# Fitting a nanobody to a halobacterial DUF424 protein

How does a binder grip a surface where acidic side chains sit among greasy ones? Burying a leucine is usually favorable, but pulling a glutamate out of water is costly unless a polar partner is waiting. That was the problem posed by this target, a DUF424 domain-containing protein from Halobacteria.

Target sequence: MTDDEGTDAPADAKLLLTERETEEGLLVSVCDADVLGETFEDGELSLSVTEEFYGGDSASTEAVAASLARCDTANLVGEMAVEIAIDEGFVDEANVLDIDGTRHAQLLWM

Starting nanobody sequence: QVQLQESGGGLVQAGGSLRLSCAASGSIFLIYSMGWYRQAPGKQREFVAISWFDLTADAGSVKGRFTISRDNAKNTVYLQMNSLEPEDTAVYYCNVQRLYKSYWGQGTQVTVSA

Computed backbone of the complex, before any changes:
């Protein structure tokens, strides 16, 4: 038994941010840290918050907003991640998906 | 322009499994939806499953039995079909869609015998 698990990253890990350069431009993935690895289902629809797609670095609200402002495409999962995009005007709340107790949104600038 | 090549269809006994594959030519990225539809003779084409970014959806009639997945590095979408029933007999079509454009494969026959 050990209490040393708190020696990880110095920043508050509430949001995870991944940026990927693709042939179609910059792809940004953002999720709340507490939904990473979860699957959310509602009827026929399933949302998987995989490490491969969402497992990025801790990021501040400001860093997330900056990435969203310059991305070509983004995917967001979680209350905090989606709220940032709504507050910045990148996502219309009418286009947000509520699924199994979480929220999902997409940005497509193409 | 996208060209699609399906494979994996065939004849199988009820309760069996098949895995369909659809390879897309060209650059297919996460922004494209990729999915499967099916059409039995004399019936309308019906939705089976779709994958788009981190989302999937499947028809209620196949939920729990069919699983869609995609391998973006290979530009390929898969449909794993388990617990097949005679009512699943149909031509299965791969579909790739972006914005206003929709691309269809030629279809692959799946026949499930009693």
């Amino acid at each position: 038994m050990t209490d040393d698990e708190g020696t990880d990253a110095p920043a508050d890990a509430k949001l995870l941010l991944t940026e990927r350069e693709t042939e179609e431009g910059l792809l940004v993935s953002v999720c709340d840290a507490d939904v990473l690895g979860e699957t959310f289902e509602d009827g026929e629809l399933s949302l998987s918050v995989t490490e491969e797609f969402y497992g990025g670095d801790s990021a501040s609200t400001e860093a997330v907003a900056a990435s969203l402002a310059r991305c070509d495409t983004a995917n967001l999962v979680g209350e905090m991640a989606v709220e940032i995009a709504i507050d910045e005007g990148f996502v219309d709340e009418a286009n947000v998906l509520d699924i199994d107790g979480t929220r999902h949104a997409q940005l497509l600038w193409m | 322009q996208v060209q699609l090549q399906e494979s994996g269809g065939g004849l199988v006994q009820a309760g069996g499994s098949l895995r369909l594959s659809c390879a897309a030519s060209g650059s297919i990225f996460l922004i494209y939806s990729m999915g499967w539809y099916r059409q039995a003779p004399g019936k309308q084409r019906e939705f089976v499953a779709i994958s788009w970014f981190d989302l999937t959806a499947d028809a209620g009639s196949v939920k729990g039995r069919f699983t869609i997945s995609r391998d973006n590095a290979k530009n390929t979408v898969y449909l794993q079909m388990n617990s097949l029933e005679p009512e699943d007999t149909a031509v299965y079509y791969c579909n790739v869609q972006r914005l206003y454009k929709s691309y269809w494969g030629q279809g692959t026959q799946v026949t499930v015998s009693a």

Every structure and outcome here was predicted by computer, and none was tested experimentally. A script chose the swaps and applied them to the best design so far, the incumbent. Numbering runs sequentially along each chain and follows no antibody scheme.

## 1. F53P and D58I

After F53P and D58I in the binder's CDR2 loop, the predicted interface was more stable, and this variant became the incumbent. The starting nanobody had no reliable placement on the target. Now P53 rested against target F53, while I58 made a backbone-to-backbone hydrogen bond with target E44. Proline may have stiffened the loop, and removing an aspartate may have eased repulsion from E44, but their contributions could not be separated.

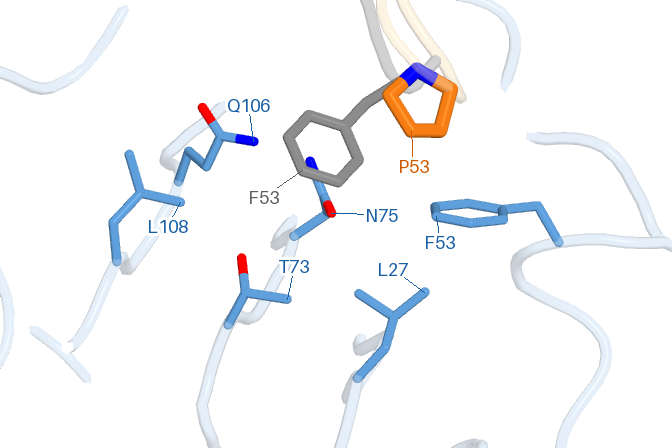
F53P near target L27, F53 and N75, with the old side chain gray, the new one orange and target residues blue. Only one of the repeated predictions is pictured each time, with dashes for its possible hydrogen bonds; the text goes by what most predictions agree on, which may be fewer bonds.

## 2. P53I and D54F

Consider P53I with D54F, which greatly worsened predicted binding. In the incumbent, binder D54 nestled against target L47, F53 and Y54, hydrogen-bonded to Y54 and H104, and paired its backbone with S48. Phenylalanine cannot supply an aspartate's side-chain hydrogen bonds, which may help explain why the variant could not be placed convincingly.

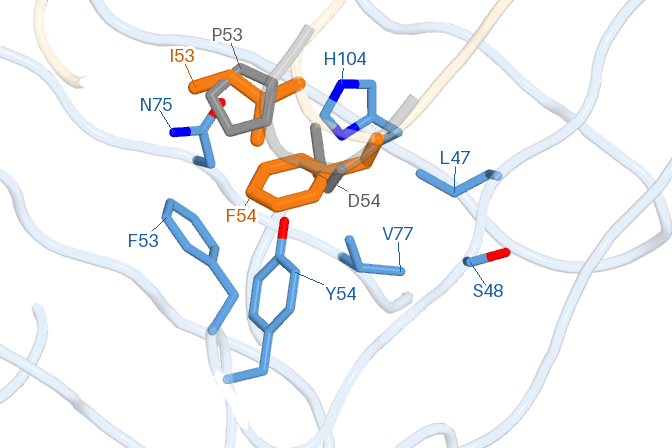
D54F and P53I near target L47, F53, Y54 and H104.

## 3. F29Y and Q97S

With F29Y and Q97S on the binder, predicted affinity increased, and both swaps were carried forward. In CDR1, F29 had lacked a consistent partner, whereas Y29 leaned on target E23. Position 97, in CDR3, made no lasting target contact before or after. The tyrosine offered the visible explanation, but an indirect effect of serine on loop shape was also possible.

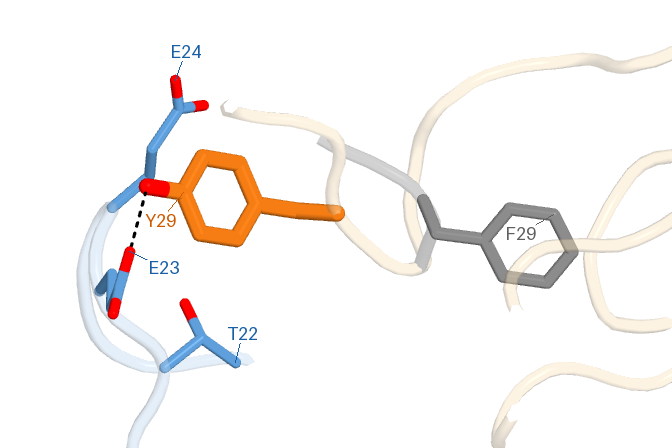
F29Y beside target T22, E23 and E24.

## 4. Y29N and Y32K

As for Y29N and Y32K, the nanobody ended up with far worse predicted binding. The smaller N29 only grazed target E23. Binder Y32 had brushed target E24, and K32 was just as marginal beside target L108. Binder L30 also lost its contact with target F53, suggesting that the disturbance spread along CDR1.

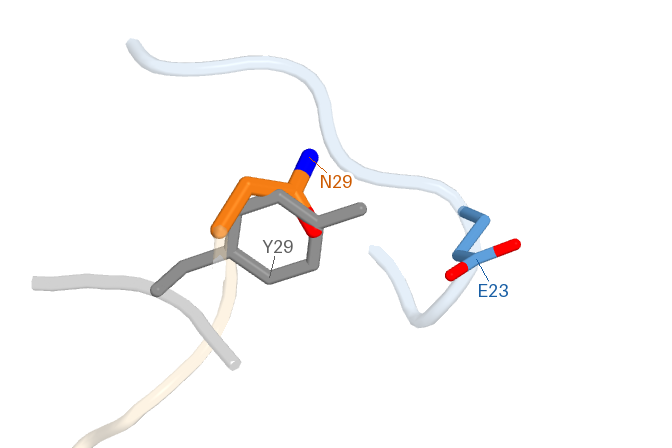
Y29N beside target E23, with the old binder laid onto the new pose.

## 5. Y29K, L30W and P53Y

After Y29K, L30W and P53Y, the modelled interface was much less stable, with no dependable binding arrangement. Previously, binder Y29 had touched target E23, binder L30 had covered target L27 and F53, and binder P53 had met that same phenylalanine. Two bulky aromatics may have overcrowded this hydrophobic patch.

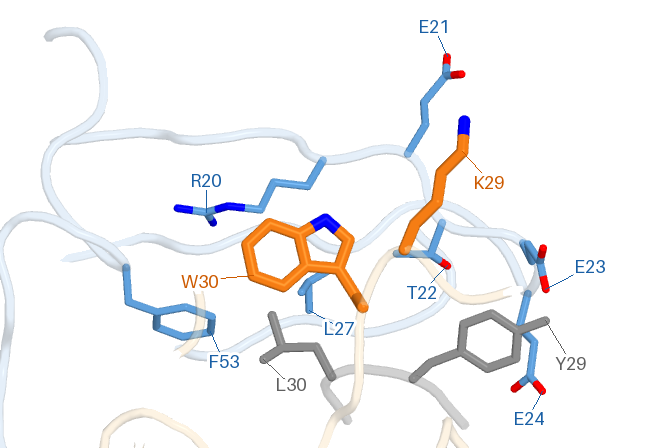
L30W and Y29K near target E23, L27 and F53.

## 6. Y29L, L30F and D54R

Consider Y29L, L30F and D54R, which sharply worsened predicted binding and left the nanobody's placement uncertain. The first two swaps altered residues that had met target E23, L27 and F53. The third put a long cation where a short anion had hydrogen-bonded to target Y54 and H104, a plausible mismatch in both size and charge.

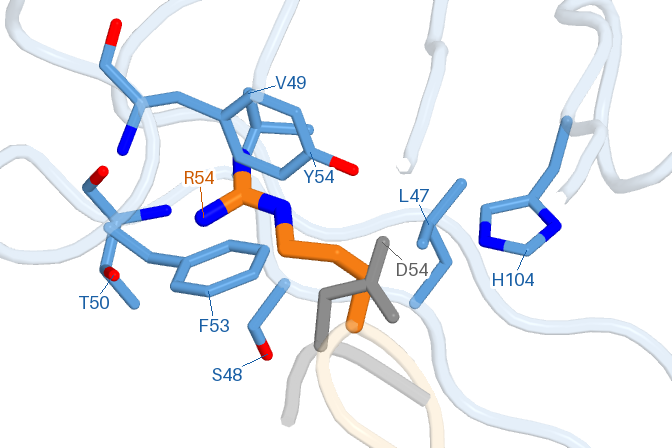
D54R near target S48, Y54 and H104, with the variant laid onto the earlier design's pose.

## 7. Y29F, A57R and L99R

With Y29F, A57R and L99R, predicted affinity rose far above the incumbent's, and this variant took over. Binder A57 had scarcely reached target E44 and L45. R57 lay against both and formed a salt bridge with E44: arginine's hydrocarbon stem and charged tip suit such a mixed surface.

Binder position 99 traded packing against target L108 and M110 for a hydrogen bond to the L108 backbone, while the restored F29 let go of target E23. Elsewhere, binder I28 gained contact with target E24, and binder L55 with target L45. The salt bridge was an appealing explanation, though A57R was not tested alone.

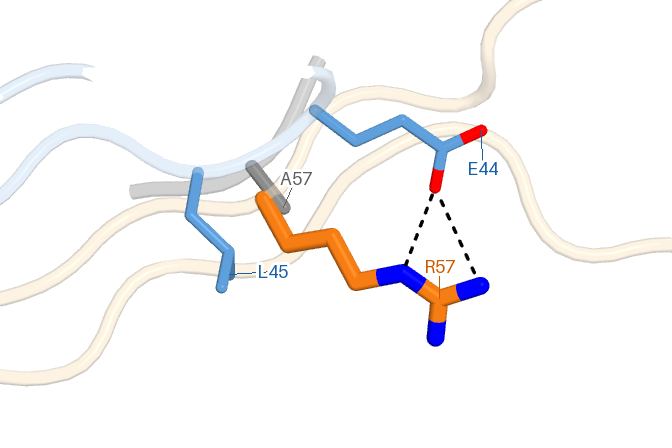
A57R beside target E44 and L45.

## 8. I58Y and R99L

As for I58Y and R99L, the nanobody was predicted to bind far worse. Y58 kept the backbone bond to target E44, L99 returned to target L108 and M110, and binder L55 gained contact with target L97. The arginine's hydrogen bond disappeared, but these modest changes did not clearly explain so large a drop.

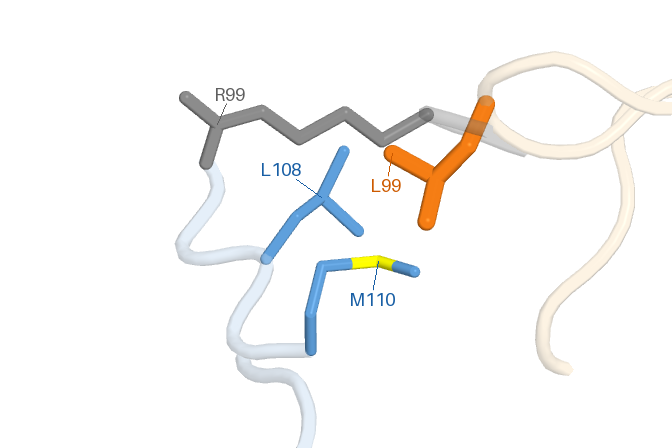
R99L beside target L108 and M110.

## 9. L55F and R98L

After L55F and R98L, the computed interface was far less stable. Binder L55 had sat against target L45 and L47, and F55 additionally reached S46, L97 and H104. Meanwhile, binder position 98 exchanged its salt bridge with target E24 for simple packing, and binder I28 lost touch with that glutamate. The ring may have fitted poorly despite its wider reach, or losses around E24 may have outweighed it.

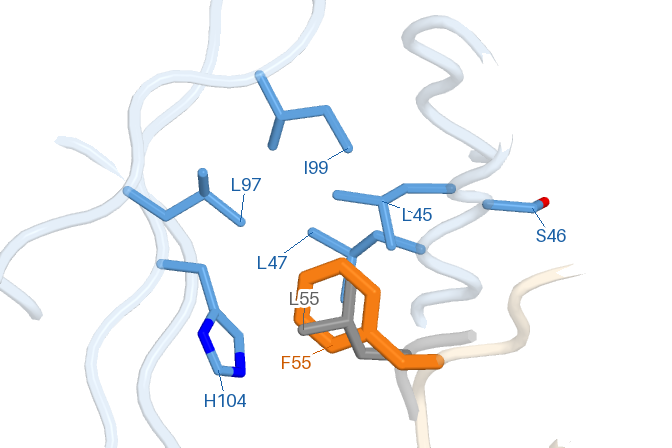
L55F among target L45, L47, L97 and H104.

## 10. L55S and Y100K

Consider L55S with Y100K, which weakened predicted binding severely. S55 still met target L47 but no longer L45, and K100 gave up the tyrosine's contact with target M110. Binder I28 also slipped off target E24. Both swaps put polar groups beside greasy target residues, so reduced hydrophobic burial was a likely cost.

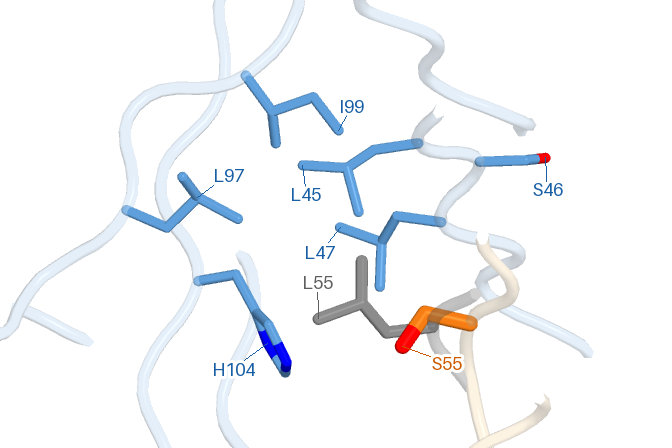
L55S among target L45, L47, L97 and H104.

## 11. Y32A and R57Y

With Y32A and R57Y, predicted affinity decreased. A32 lost the hydrogen bond and packing that Y32 made with target E24 in this incumbent. Y57 still covered target E44 and L45 but could not form a salt bridge. Links from binder D54 to target N75 and from binder K101 to target E24 also vanished, so the cost may have been spread over several polar contacts.

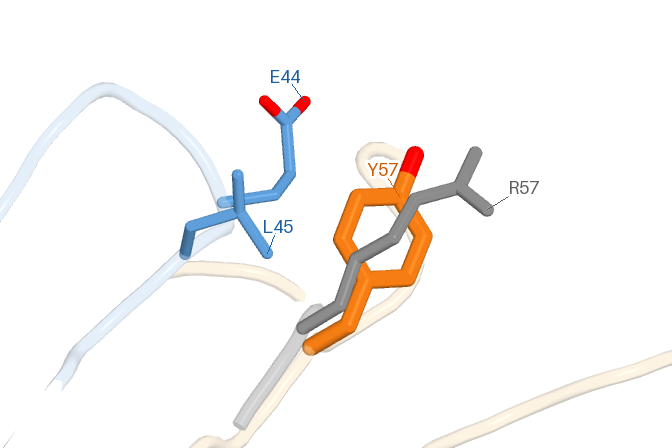
R57Y beside target E44 and L45.

## 12. D54G and R98P

As for D54G and R98P, the nanobody ended up with much poorer predicted binding. G54 retained only the backbone bond to target S48, shedding the aspartate's packing and its hydrogen bonds to target Y54, N75 and H104. P98 lost the salt bridge to target E24. Nearby, binder Y100 left target M110 and binder K101 lost its own bridge to E24, hinting that proline had reshaped CDR3.

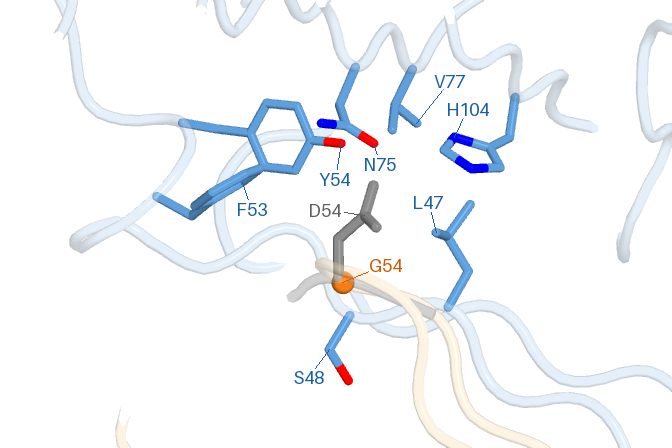
D54G near target S48, Y54, N75 and H104.

## 13. P53L and R57Y

After P53L and R57Y, the predicted interface was much less stable. L53 touched target N75 as well as F53, while Y57 kept target L45 but lost E44. Binder D54 no longer bonded to target N75, perhaps because the leucine intruded. Binder W52 and L55 gained contacts with target Q106 and H104, respectively, but binder I28 and Y100 lost theirs with target E24 and M110.

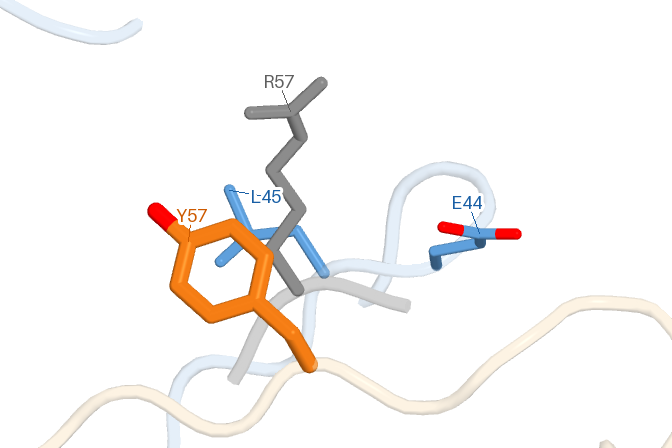
R57Y next to target E44 and L45.

## 14. D54G and R98S

Consider D54G with R98S, which greatly worsened computed binding. Again G54 held only the backbone bond to target S48, and position 98 disengaged from target E24. In CDR1, L30 lost its packing with target L27, as did Y32 with target E24. A large drop without proline suggested that loop distortion by P98 was not the whole story in variant 12.

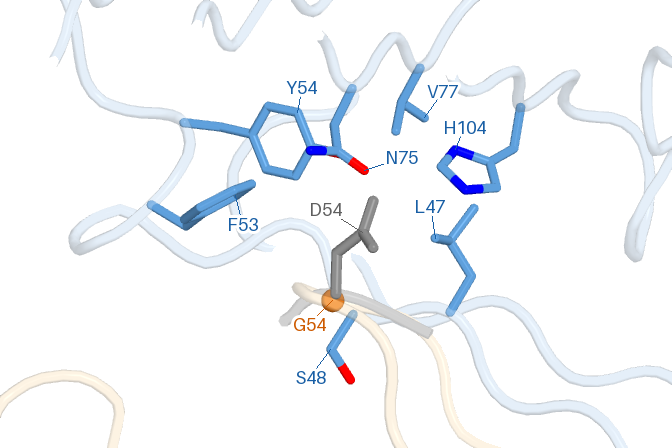
D54G among target L47, S48, Y54 and H104.

## 15. L55Y and Y100L

With L55Y and Y100L, expected affinity fell far below the incumbent's. Y55 kept target L47 and reached H104 but abandoned L45. L100, although hydrophobic, did not hold on to target M110. Binder Y32 also lost packing with target E24, and binder D54 its bond to target N75. Shape seemed to matter alongside greasiness.

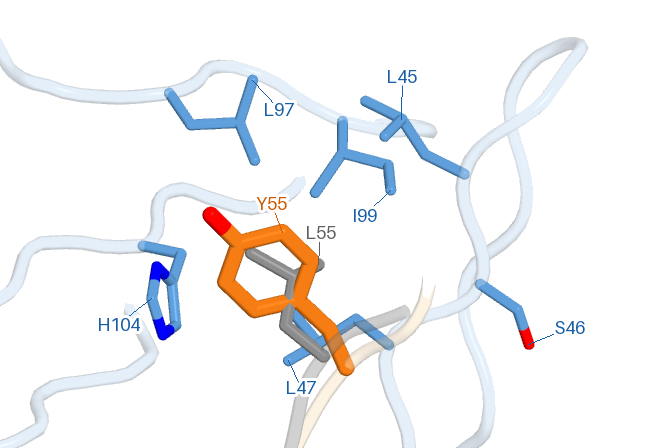
L55Y among target L45, L47 and H104.

## 16. L30D, P53G and D54Y

As for L30D, P53G and D54Y, predicted binding ended up far worse, and no trustworthy complex emerged. All three original binder residues had touched target F53. The swaps introduced a charge beside that ring, removed proline's constraint and replaced the hydrogen-bonding aspartate with a bulky aromatic. Any of these could have contributed.

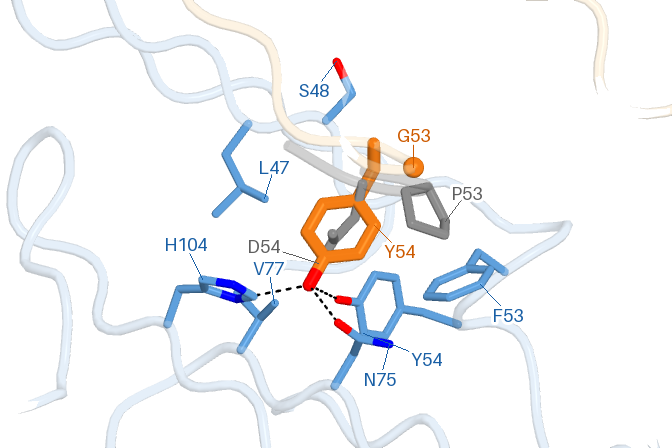
D54Y and P53G near target F53, Y54, N75 and H104.

## 17. I28V, I31L and R99G

After I28V, I31L and R99G, the modelled interface was about as stable as before, and the incumbent stayed. V28 kept target E23 and exchanged E24 for T22, while L31 kept target E24 and T73 and exchanged T22 for L27. G99 merely skimmed target L108. Binder D54 lost its bond to target N75, and binder K101 its bridge to target E24. Those links, like the R99 hydrogen bond, appeared dispensable here.

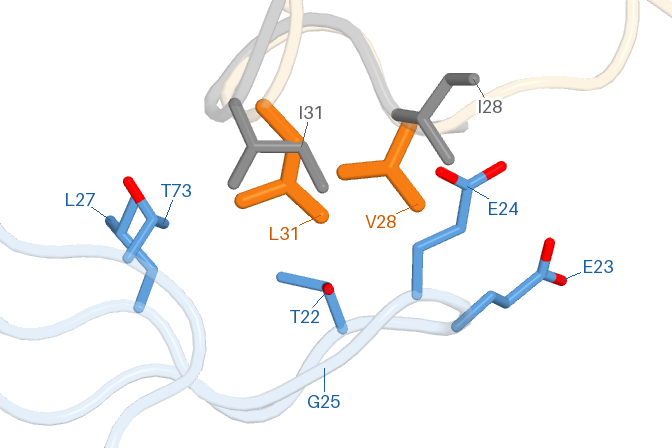
I31L and I28V near target T22, E23, E24, L27 and T73.

## 18. D54E and Y100D

Consider D54E with Y100D, which sharply worsened predicted binding. E54 preserved the bonds to target S48 and H104, but lost those to Y54 and N75, along with packing against F53. D100 still touched target M110, now offering a charge where a ring had been. Glutamate may have been one carbon too long, although Y100D could share the blame.

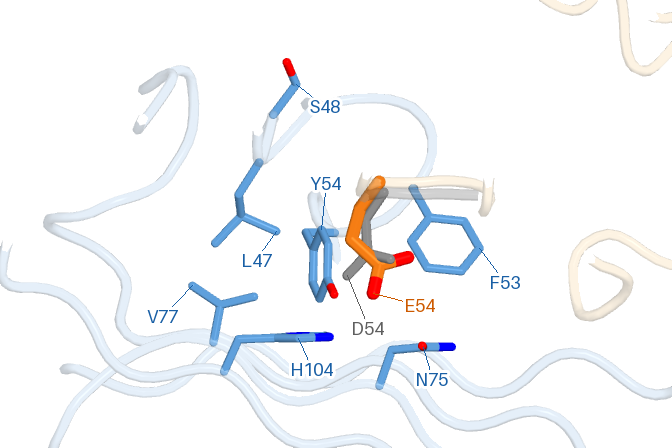
D54E near target S48, Y54, N75 and H104.

## 19. I31G and Y32D

With I31G and Y32D, predicted affinity roughly matched the incumbent's, so neither swap was kept. Binder I31 had contacted target T22, E24 and T73, whereas G31 only brushed target L27 and Q106. D32 had no lasting partner, and target E24 also lost its packing with binder I28 and its salt bridges to binder R98 and K101. However, binder F29 gained contacts with target E24, T73 and M110, possibly compensating.

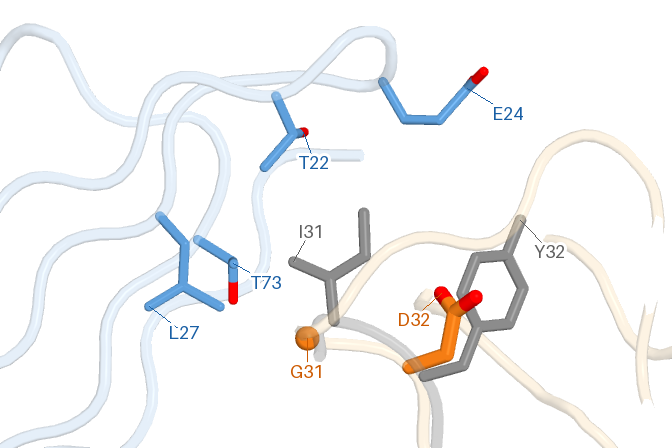
I31G and Y32D near target T22, E24, L27 and T73.

## The resulting design

Variant 7 was the best overall, with far better predicted binding than the start. It carried F53P, A57R, D58I, Q97S and L99R, with position 29 back at phenylalanine, and its interface was modelled with confidence.

Final sequence: QVQLQESGGGLVQAGGSLRLSCAASGSIFLIYSMGWYRQAPGKQREFVAISWPDLTRIAGSVKGRFTISRDNAKNTVYLQMNSLEPEDTAVYYCNVSRRYKSYWGQGTQVTVSA

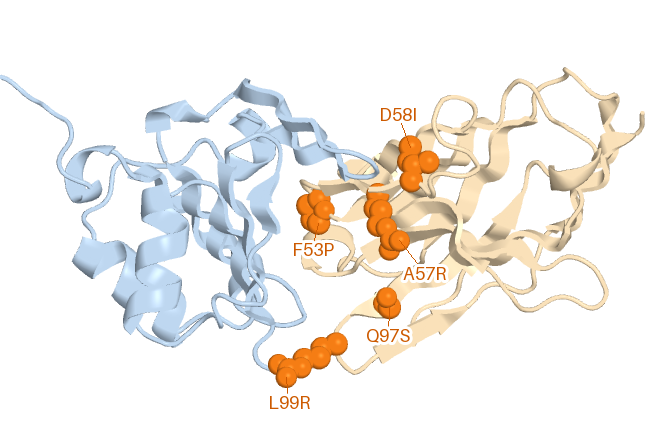
The whole final complex, with the target pale blue, the binder pale orange and side chains that differ from the start as orange spheres.

## What this target wants

The predictions favored a CDR2 running along the target's backbone, with binder D54, T56 and I58 hydrogen-bonded to target S48, S46 and E44, respectively. Because swaps always came in groups, the side-chain preferences remain inferences.

The most consistent was for aspartate at binder position 54, short and polar enough to meet target Y54, N75 and H104. Around it, the favored binder had compact P53 and aliphatic L30 against target F53, a medium-sized L55 against target L45 and L47, and a positive R57 beside target E44. In CDR3, it offered aromatic Y100 to target M110.

Binder positions 28, 31, 32 and 99 tolerated some changes. Binder R98 looked worth keeping, since every variant replacing it fared far worse, although its salt bridge to target E24 was not always needed.

The predictions argued against replacing binder D54, putting rings or serine at 55, putting rings or an acid at 30, trading the charge at 57 for tyrosine, or removing the ring at 100. They favored snug hydrophobic side chains around a well-fitted polar core.